# A minibinder against a dinoflagellate Vps51 homolog

The target is a vacuolar protein sorting-associated protein 51 homolog from Dinophyceae, possibly a single domain of it.

Target sequence: MEEEKISGRPHPAVLKATRSASQAVITHYALMSGQRLAHFFRNSVQSRNWMTVREPQEPRKVVEMVLREVHAFDAQLAGILGDPRKPKGSGDHQRRTLSRFKNSMELEMERLWAKKLQVFAPIPFNRNGAIVGILRIAFKALFEYMREETFGKFGLQQIQVDCAFIGEIVRDFVDADDASVLDSLLDEVVTSAQMRCVDPVLMDSSVVEARCDEKKKKFRFE

Starting binder: MDEIDELIELLEKLLLALDLYLQKAKDFIKEASSSDDDDDDDDDDDDDYYDYGFDYDDYEDDMMDIEQVEKAKKKVKELIEDLREEKRRR

Backbone model:
Amino acid sequence: MEEEKISGRPHPAVLKATRSASQAVITHYALMSGQRLAHFFRNSVQSRNWMTVREPQEPRKVVEMVLREVHAFDAQLAGILGDPRKPKGSGDHQRRTLSRFKNSMELEMERLWAKKLQVFAPIPFNRNGAIVGILRIAFKALFEYMREETFGKFGLQQIQVDCAFIGEIVRDFVDADDASVLDSLLDEVVTSAQMRCVDPVLMDSSVVEARCDEKKKKFRFE
Amino acid sequence: MDEIDELIELLEKLLLALDLYLQKAKDFIKEASSSDDDDDDDDDDDDDYYDYGFDYDDYEDDMMDIEQVEKAKKKVKELIEDLREEKRRR
């Protein structure tokens, strides 16, 4: 009985388990959310004959749907992880054990994250990391969908316009260093489509920019 | 510095993340179920419009067990209360 009243200190194992559970939950959230975006991309790619696509005039509607989902994910994460993130803990001061807690908490947390996380890189428990993780999952899937299709000139150019608009808008949701990583993934998507293109003639970059600027004037996250 | 406060803060964030996951998972399941009875005739020739809905079967293997998440949420709440009570005793 004396132990319960005296030992209120966090146990290092409890803190470690809590951090691991937090990372597992956010990783599974990002996996589910990223795969939802990937599903939008998959349906939009597989439902179209990319050899007969007309000259693109604007980003496709699926791009708007994806960007609205990203905005919604960001708002949800901001409510949880957007607080002052600076954990001041310069060290680990947990030394004692909360013995009444250990077995029950650890067992439930182990069940949460025992499955399938090893297939995907862990996602940090913060707002920026979760959004980047979601987008990496979706863009890598989109890259693979390009490899399954054959594109005509205008189909390739539609992918250019779509990816350029996505890249422009997602910069508002992530840090600059991560935006560069995401831009590289989108460049890989376009390159993948280009390698699958019968007549690979890219749209001039100034025209791509004009198409995106025009869309940006009327795009709303609502 | 207060290690109990730091742990409580982390647990509170974990609890909110568990709630977020549960809400999203339930919404995905409901969305997939409700699209089953949809009549979609009278759609003619709009090449830019397709149904981009969620297909639960594609993602079921990657989802955490909702019942286990609910249990974990309950345990996290219990721990937060225990730690708050312990803090009051000090």
């Amino acid at each position: 009985m004396e132990e319960e009243k005296i030992s209120g200190r966090p146990h290092p194992a409890v803190l470690k388990a809590t951090r691991s559970a937090s990372q597992a939950v956010i990783t599974h959230y990002a996996l589910m959310s990223g795969q939802r975006l990937a599903h939008f991309f998959r349906n939009s790619v597989q439902s179209r004959n990319w050899m007969t696509v007309r000259e693109p005039q604007e980003p496709r509607k699926v791009v708007e749907m994806v960007l609205r989902e990203v905005h919604a994910f960001d708002a949800q994460l901001a409510g949880i992880l957007g607080d002052p993130r600076k954990p001041k803990g310069s060290g680990d001061h947990q030394r004692r054990t909360l013995s009444r807690f250990k077995n029950s908490m650890e067992l439930e947390m182990e069940r949460l994250w025992a499955k399938k996380l090893q297939v995907f890189a862990p996602i940090p428990f913060n707002r920026n990391g979760a959004i980047v993780g979601i987008l990496r999952i979706a863009f890598k899937a989109l890259f693979e969908y390009m490899r399954e299709e054959t594109f005509g000139k205008f189909g390739l150019q539609q992918i250019q316009v779509d990816c350029a608009f996505i890249g422009e808008i997602v910069r508002d949701f992530v840090d600059a260093d991560d935006a560069s990583v995401l831009d590289s993934l989108l460049d890989e998507v376009v390159t993948s489509a280009q390698m699958r293109c019968v007549d690979p003639v890219l749209m001039d970059s100034s025209v791509v920019e004009a198409r995106c600027d025009e869309k940006k004037k009327k795009f709303r996250f609502e | 510095m207060d290690e109990i406060d730091e742990l409580i803060e982390l647990l509170e964030k974990l609890l909110l993340a568990l709630d977020l996951y549960l809400q999203k998972a339930k919404d995905f399941i409901k969305e997939a179920s409700s699209s089953d009875d949809d009549d979609d005739d009278d759609d003619d020739d709009d090449d830019d419009y397709y149904d981009y809905g969620f297909d639960y079967d594609d993602y079921e293997d990657d989802m955490m067990d909702i019942e286990q998440v609910e249990k974990a949420k309950k345990k996290v709440k219990e721990l937060i209360e225990d730690l708050r009570e312990e803090k009051r005793r000090r």

The 90-residue starting design lays its first helix along a largely helical target surface. Binder Leu7, Leu14, Leu20 and Tyr21 meet a stretch running from target Pro10 to Met32, with Leu20 also reaching Gln76 and Ile80. A long acidic loop and a second helix lie near target Gln35 and His39, while the third helix rests against target Phe101, Met105 and Glu108.

All structures and binding outcomes here come from computation, with no experiment behind them. Each candidate is built on and compared with the current lead, initially the starting design.

## The periphery and the middle of helix 1

Candidate 1 changes Phe54 to Trp, Asp61 to Ala and Glu86 to Ser. Phe54 grazes target Arg36 and His39, Asp61 grazes target Lys116, and Glu86 rests against target Gly8. Predicted binding is much weaker. Trp54 only brushes His39, the other new residues make no lasting contact, and the binder moves, losing its Asp62 hydrogen bond to target Gln35 among other contacts. No single replacement can be blamed.

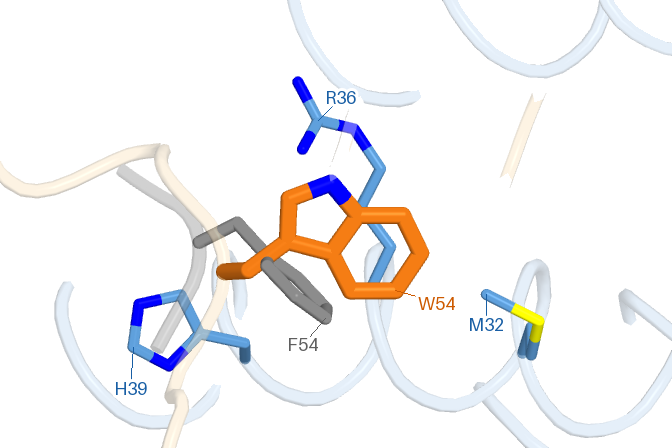
Phe54 to Trp near target Arg36 and His39, with the old side chain gray, the new one orange and target residues blue. Here and below, any dashes link polar atoms that lie close in one sampled model; the description keeps to bonds found in a majority of the models.

Candidate 2 changes only Lys13, which lies against target Phe125, to Gln. It underperforms badly in silico, and no reliable placement emerges. Lysine's long chain and positive charge can both suit an aromatic ring, so the shorter, neutral glutamine may be a poorer partner.

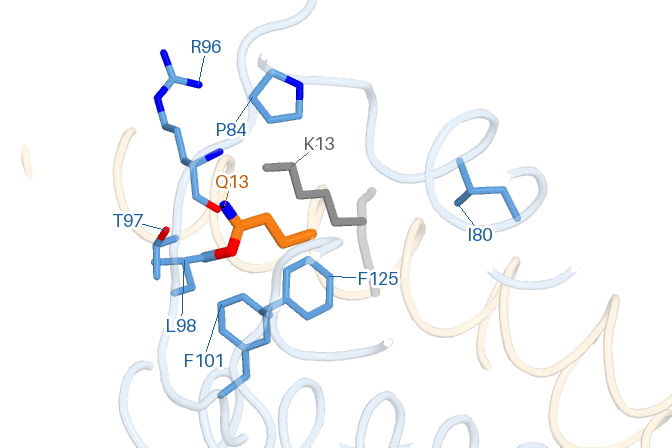
Lys13 to Gln, with target Phe125, Phe101 and Ile80.

In candidate 3, Leu20 to Gly removes a side chain nestled among target Tyr29, Gln76 and Ile80. This is predicted to be very harmful. Only a backbone hydrogen bond to Gln76 is seen there. Glycine probably leaves a hollow and may also loosen the helix.

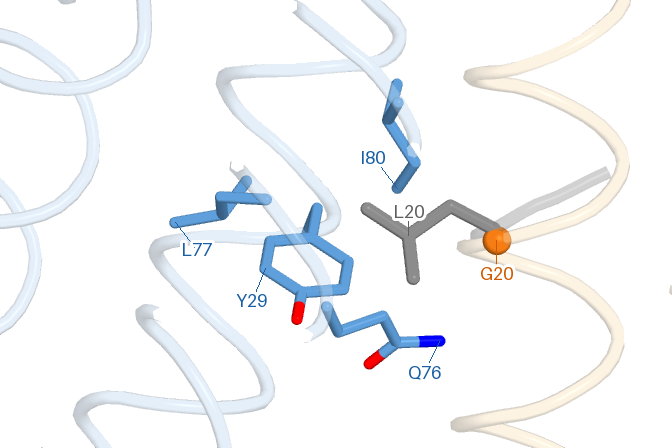
Leu20 to Gly, with target Tyr29, Gln76 and Ile80.

Candidate 4 combines Leu14 to Asn, Asp61 to Gln and Ala72 to Tyr. Leu14 sits against target Ala21, Ser22 and Val25, while Asp61 skims target Lys116 and Ala72 skims target Met109 and Leu112. The set is predicted to weaken binding greatly, and the complex becomes uncertain. Putting a polar amide on a mostly nonpolar patch is one possible cause.

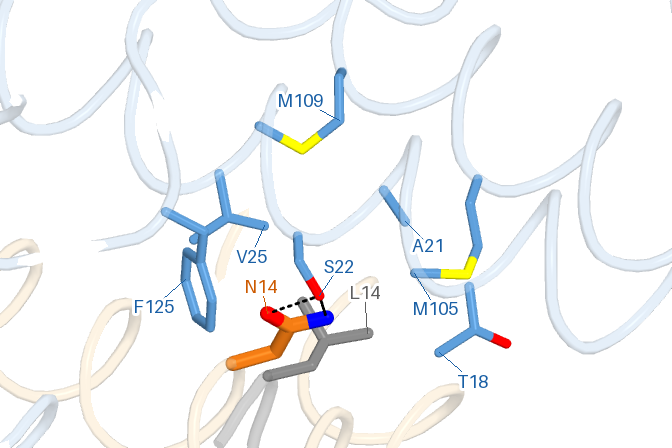
Leu14 to Asn, with target Ala21, Ser22 and Val25.

Candidate 5 changes the same Leu14 to Phe, along with Glu6 to Gln and Asp47 to Gln. Glu6 lightly touches target Arg19, and Asp47 has a backbone hydrogen bond with target Arg48. Predicted binding is far weaker, with no trustworthy arrangement. The position may need leucine's shape as well as its hydrophobicity, although neither Leu14 replacement is tested alone.

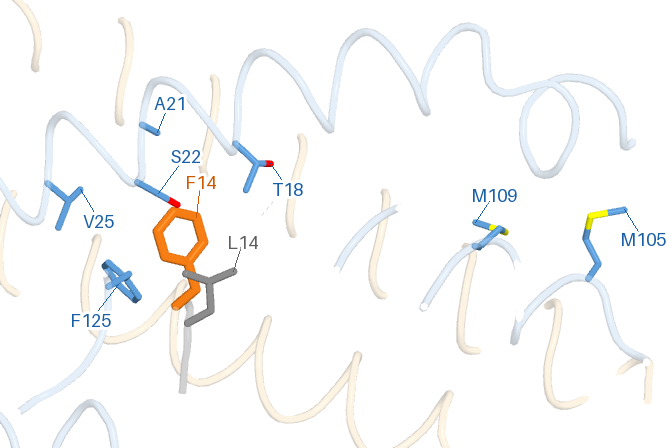
Leu14 to Phe, with target Ala21, Ser22 and Val25.

## The ends of the helices and the Met32 patch

Candidate 6 changes Leu83, which has no consistent target partner, to Ile. The replacement is predicted to be harmless, and the current lead stays. Ile83 finds no partner either, so the interface probably changes little.

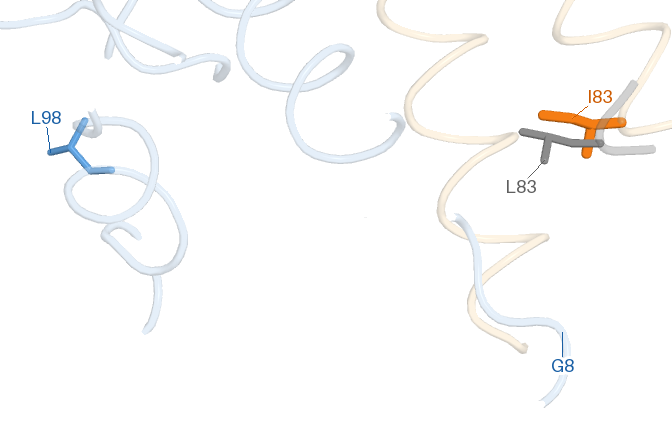
Leu83 to Ile, with target Gly8 and Leu98.

Candidate 7 takes that Leu83 to Tyr and adds Leu7 to Met and Gly53 to Gln. Leu7 contacts target Pro10, Val14, Leu15 and Thr18, and Gly53 makes a backbone hydrogen bond with target His39. The candidate underperforms severely in silico and cannot be placed reliably. Altered packing at position 7 or a less flexible loop at 53 could each contribute.

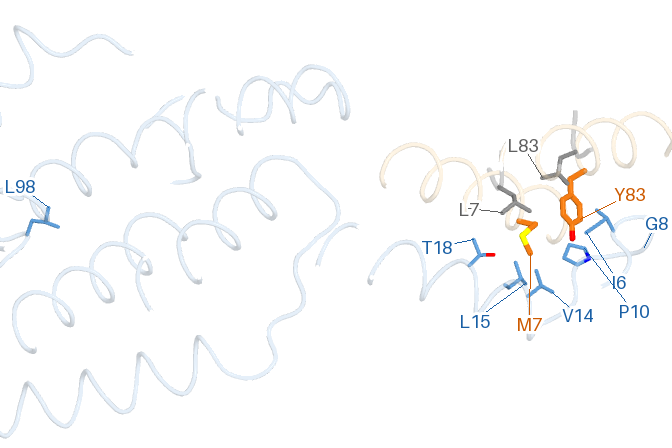
Leu7 to Met and Leu83 to Tyr, with target Val14, Leu15, Thr18 and Leu98.

Candidate 8 changes Lys24, which lies along target Tyr29, Met32 and Phe73, to Ile. This is predicted to weaken binding sharply. Ile24 keeps those neighbours and adds target Arg36, but the binder shifts and its Leu79 leaves target Phe101. A stiff, branched side chain may fit here only at a cost elsewhere.

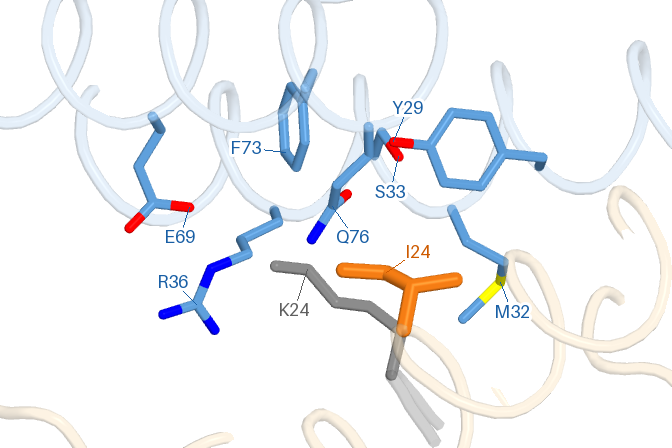
Lys24 to Ile, with target Tyr29, Met32, Arg36 and Phe73.

Candidate 9 brings Glu3 to Ala, Tyr50 to Val and Ala72 to Met. Glu3 touches target Pro10, Tyr50 has no regular partner, and Ala72 skims target Met109 and Leu112. Together they are predicted to be very harmful. Met72 settles against Met109, but Ala3 loses Pro10, Val50 stays unengaged, and the repositioned binder loses packing between its Tyr59 and target Gln35. These contacts do not single out a cause.

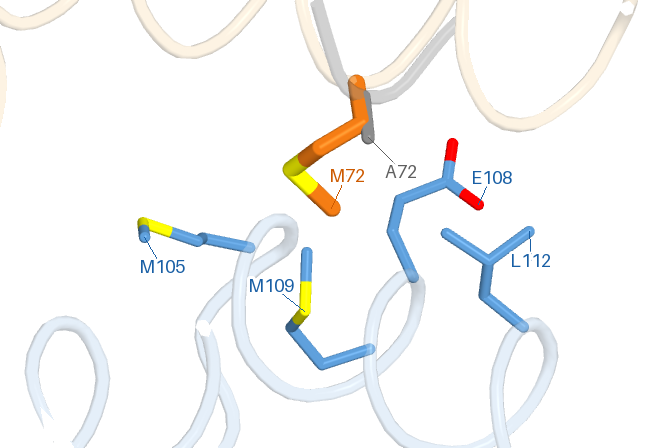
Ala72 to Met, with target Met109 and Leu112.

Candidate 10 makes Leu7 to Val, Asp62 to Glu and Glu86 to Arg. Leu7 occupies the patch around target Val14, and Glu86 meets target Gly8. Asp62 touches target Leu31 and forms hydrogen bonds with target His28 and Gln35. Predicted binding is much weaker, and the model gives no dependable complex. Valine may be too short for its patch, though it is not tested alone.

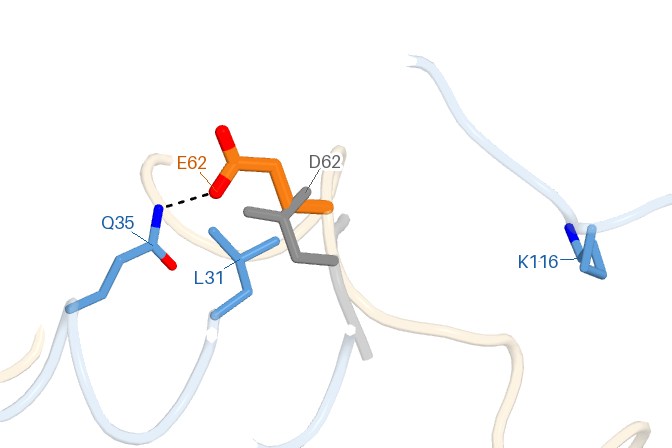
Asp62 to Glu, with target Leu31 and Gln35.

Candidate 11 repeats Asp62 to Glu beside Lys24 to Gln and Phe28 to Tyr. Lys24 and Phe28 both touch target Met32, and Phe28 also meets target Arg36. Predicted binding is essentially unchanged, so none is kept. Glu62 holds Leu31 but loses its hydrogen bonds, and Tyr28 keeps the old ring's neighbours. Gln24 trades target Phe73 for a hydrogen bond to target Ser33. Gains may offset losses, and Glu62 is tolerated at least in this company.

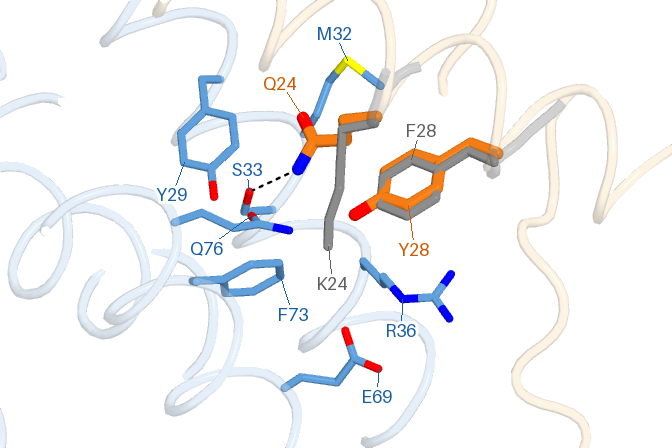
Lys24 to Gln and Phe28 to Tyr, with target Tyr29, Met32, Ser33 and Arg36.

Candidate 12 changes Glu3 to Tyr, Leu7 to Phe and Val69 to Trp. The first two positions flank target Pro10, while Val69 grazes target Leu112. It underperforms heavily in silico, leaving the binding geometry unresolved. So many added rings may crowd the interface.

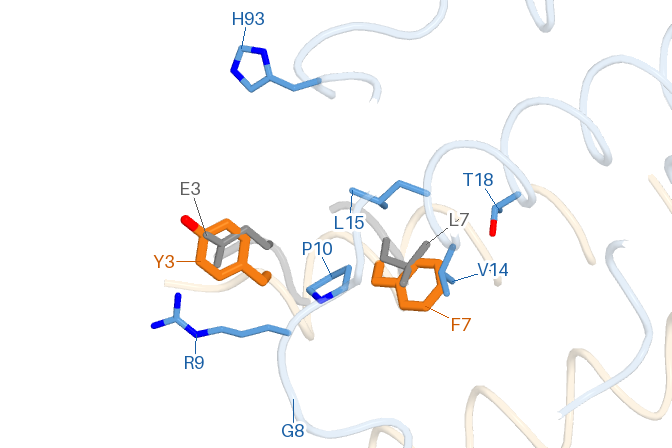
Leu7 to Phe and Glu3 to Tyr, with target Pro10, Val14, Leu15 and Thr18.

## The surface from Val25 to Ile80

Candidate 13 combines Leu20 to Phe, Glu31 to Ile and Gln68 to Leu. Leu20 sits between target Tyr29 and Ile80, Glu31 forms a salt bridge with target Arg36, and Gln68 brushes target Glu108 and Leu112. The combination is predicted to be very harmful, and no credible placement results. Isoleucine cannot make the salt bridge, and phenylalanine may fit poorly.

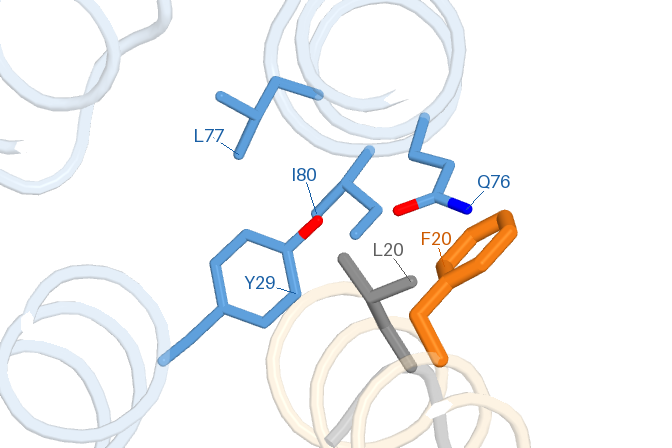
Leu20 to Phe, with target Tyr29, Gln76 and Ile80.

Candidate 14 changes Ala17, which touches target Phe125, to Leu. Predicted binding is stronger, and this becomes the current lead. Leu17 keeps Phe125 and also reaches target Val25 and Ile26. It probably fills hydrophobic space that alanine leaves open, while still suiting a helix.

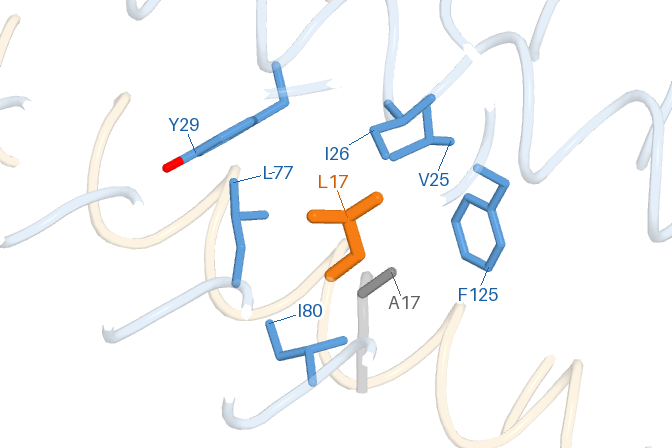
Ala17 to Leu, with target Val25, Ile26 and Phe125.

Candidate 15 changes Leu20, still among target Tyr29, Gln76 and Ile80, to Tyr. This is predicted to weaken binding greatly. Tyr20 retains those neighbours, but the binder moves, and its Glu6 salt bridge to target Arg19 and Lys24 contact with target Phe73 are among the losses. Taken with glycine and phenylalanine, this suggests a site sized for leucine.

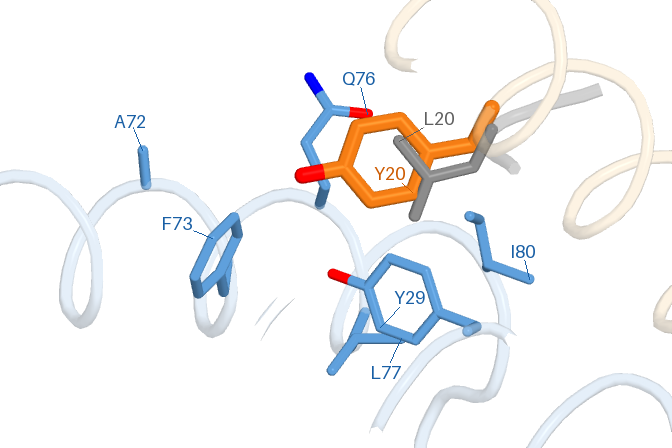
Leu20 to Tyr, with target Tyr29, Gln76 and Ile80.

## Around helices 2 and 3

Candidate 16 makes Phe28 to Tyr, Asp58 to Arg and Met63 to Phe. Phe28 lies against target Met32 and Arg36, Asp58 touches target His39 and forms a salt bridge with target Arg42, and Met63 has a backbone hydrogen bond with target Lys116. The candidate outperforms the current lead in silico and replaces it. Tyr28 keeps the same partners, while Phe63 lies across target Leu31, Met32 and Gln35. That new packing may outweigh placing Arg58 beside the like-charged Arg42, but the effects cannot be separated. Nearby, binder Phe54 gains target Gln35, and binder Asp62 loses its hydrogen bond to target His28.

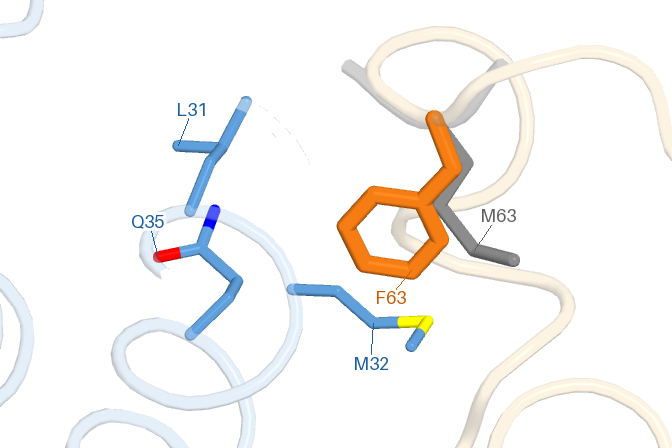
Met63 to Phe, with target Leu31, Met32 and Gln35.

Candidate 17 changes Lys24 to Glu, Asp55 to Asn and Tyr59 to His. Lys24 now only skims target Tyr29, Met32 and Gln76. Asp55 grazes target His39, while Tyr59 touches target Gln35 and forms a hydrogen bond with His39. Predicted binding is far weaker. Glu24 meets Tyr29, Asn55 disengages, and His59 keeps His39 but loses Gln35. The binder shifts and its Gly53 and Phe54 lose contacts, so a loosened loop may contribute.

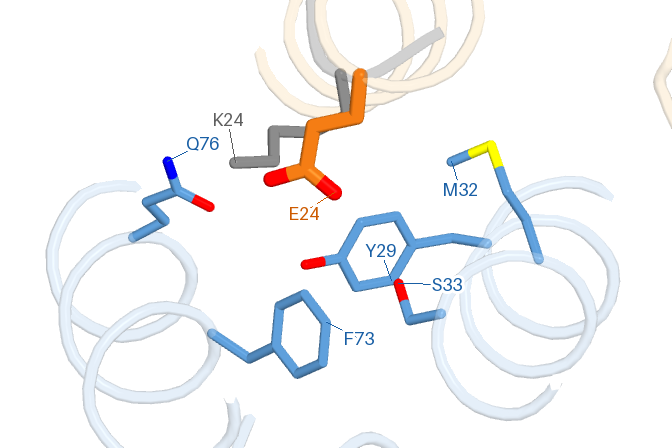
Lys24 to Glu, with target Tyr29, Met32 and Gln76.

Candidate 18 combines Leu16 to Ala, Ala72 to Met and Lys75 to Glu. Leu16 touches target Ile80, Ala72 skims target Glu108, Met109 and Leu112, and Lys75 rests against Glu108. The set is predicted to be harmless but no better, so it is not carried forward. Ala16 still reaches Ile80, and Met72's contact with Leu112 may offset repulsion between Glu75 and Glu108.

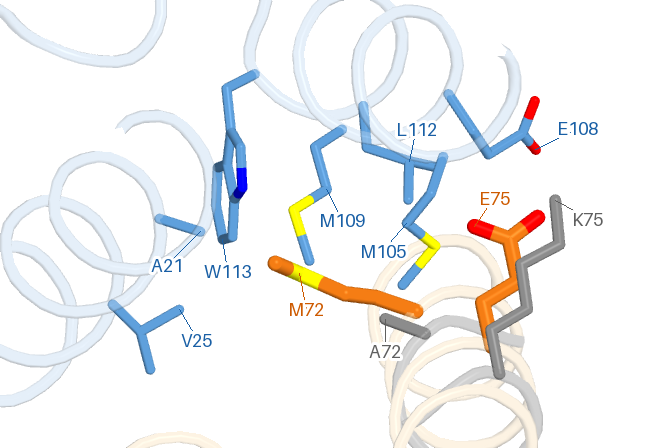
Ala72 to Met and Lys75 to Glu, with target Glu108, Met109 and Leu112.

## What this target wants from a binder

The best design is candidate 16, carrying Ala17 to Leu, Phe28 to Tyr, Asp58 to Arg and Met63 to Phe. Its predicted binding is much stronger than the starting design's, and its interface is modelled with confidence.

Final binder: MDEIDELIELLEKLLLLLDLYLQKAKDYIKEASSSDDDDDDDDDDDDDYYDYGFDYDRYEDDFMDIEQVEKAKKKVKELIEDLREEKRRR

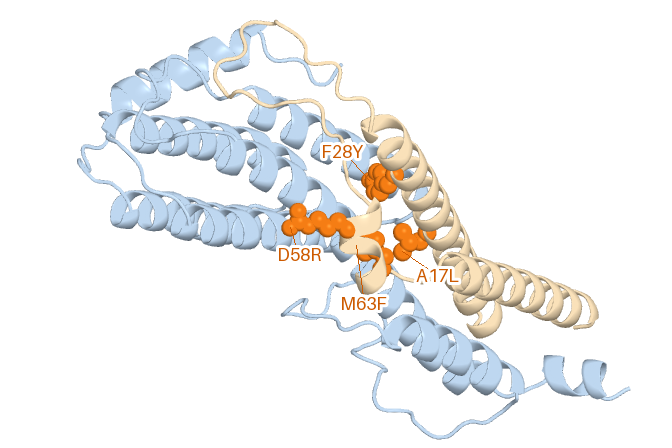
The final complex, with the target pale blue, the binder pale orange and side chains that differ from the start as orange spheres.

The predictions favor a stripe of leucines along binder helix 1. Single replacements support Leu17 against target Val25, Ile26 and Phe125, and Leu20 between target Tyr29 and Ile80. They also support keeping Lys13 beside target Phe125. Leu7 and Leu14 appear to matter too, though that evidence comes only from combined replacements.

Farther along, the favored design covers target Leu31 to His39 with aromatic residues at binder positions 21, 28, 54, 59 and 63. It also pairs binder Glu6 and Glu31 with target Arg19 and Arg36. Binder Arg58 belongs to a favorable combination, but nothing shows that it helps by itself.

The predictions argue against glycine or an aromatic ring at binder position 20, glutamine at 13 and isoleucine at 24, where an unbranched, uncharged glutamine is tolerated in combination. Extra hydrophobic bulk looks useful where there is room for it, and costly where it moves the binder off its other contacts.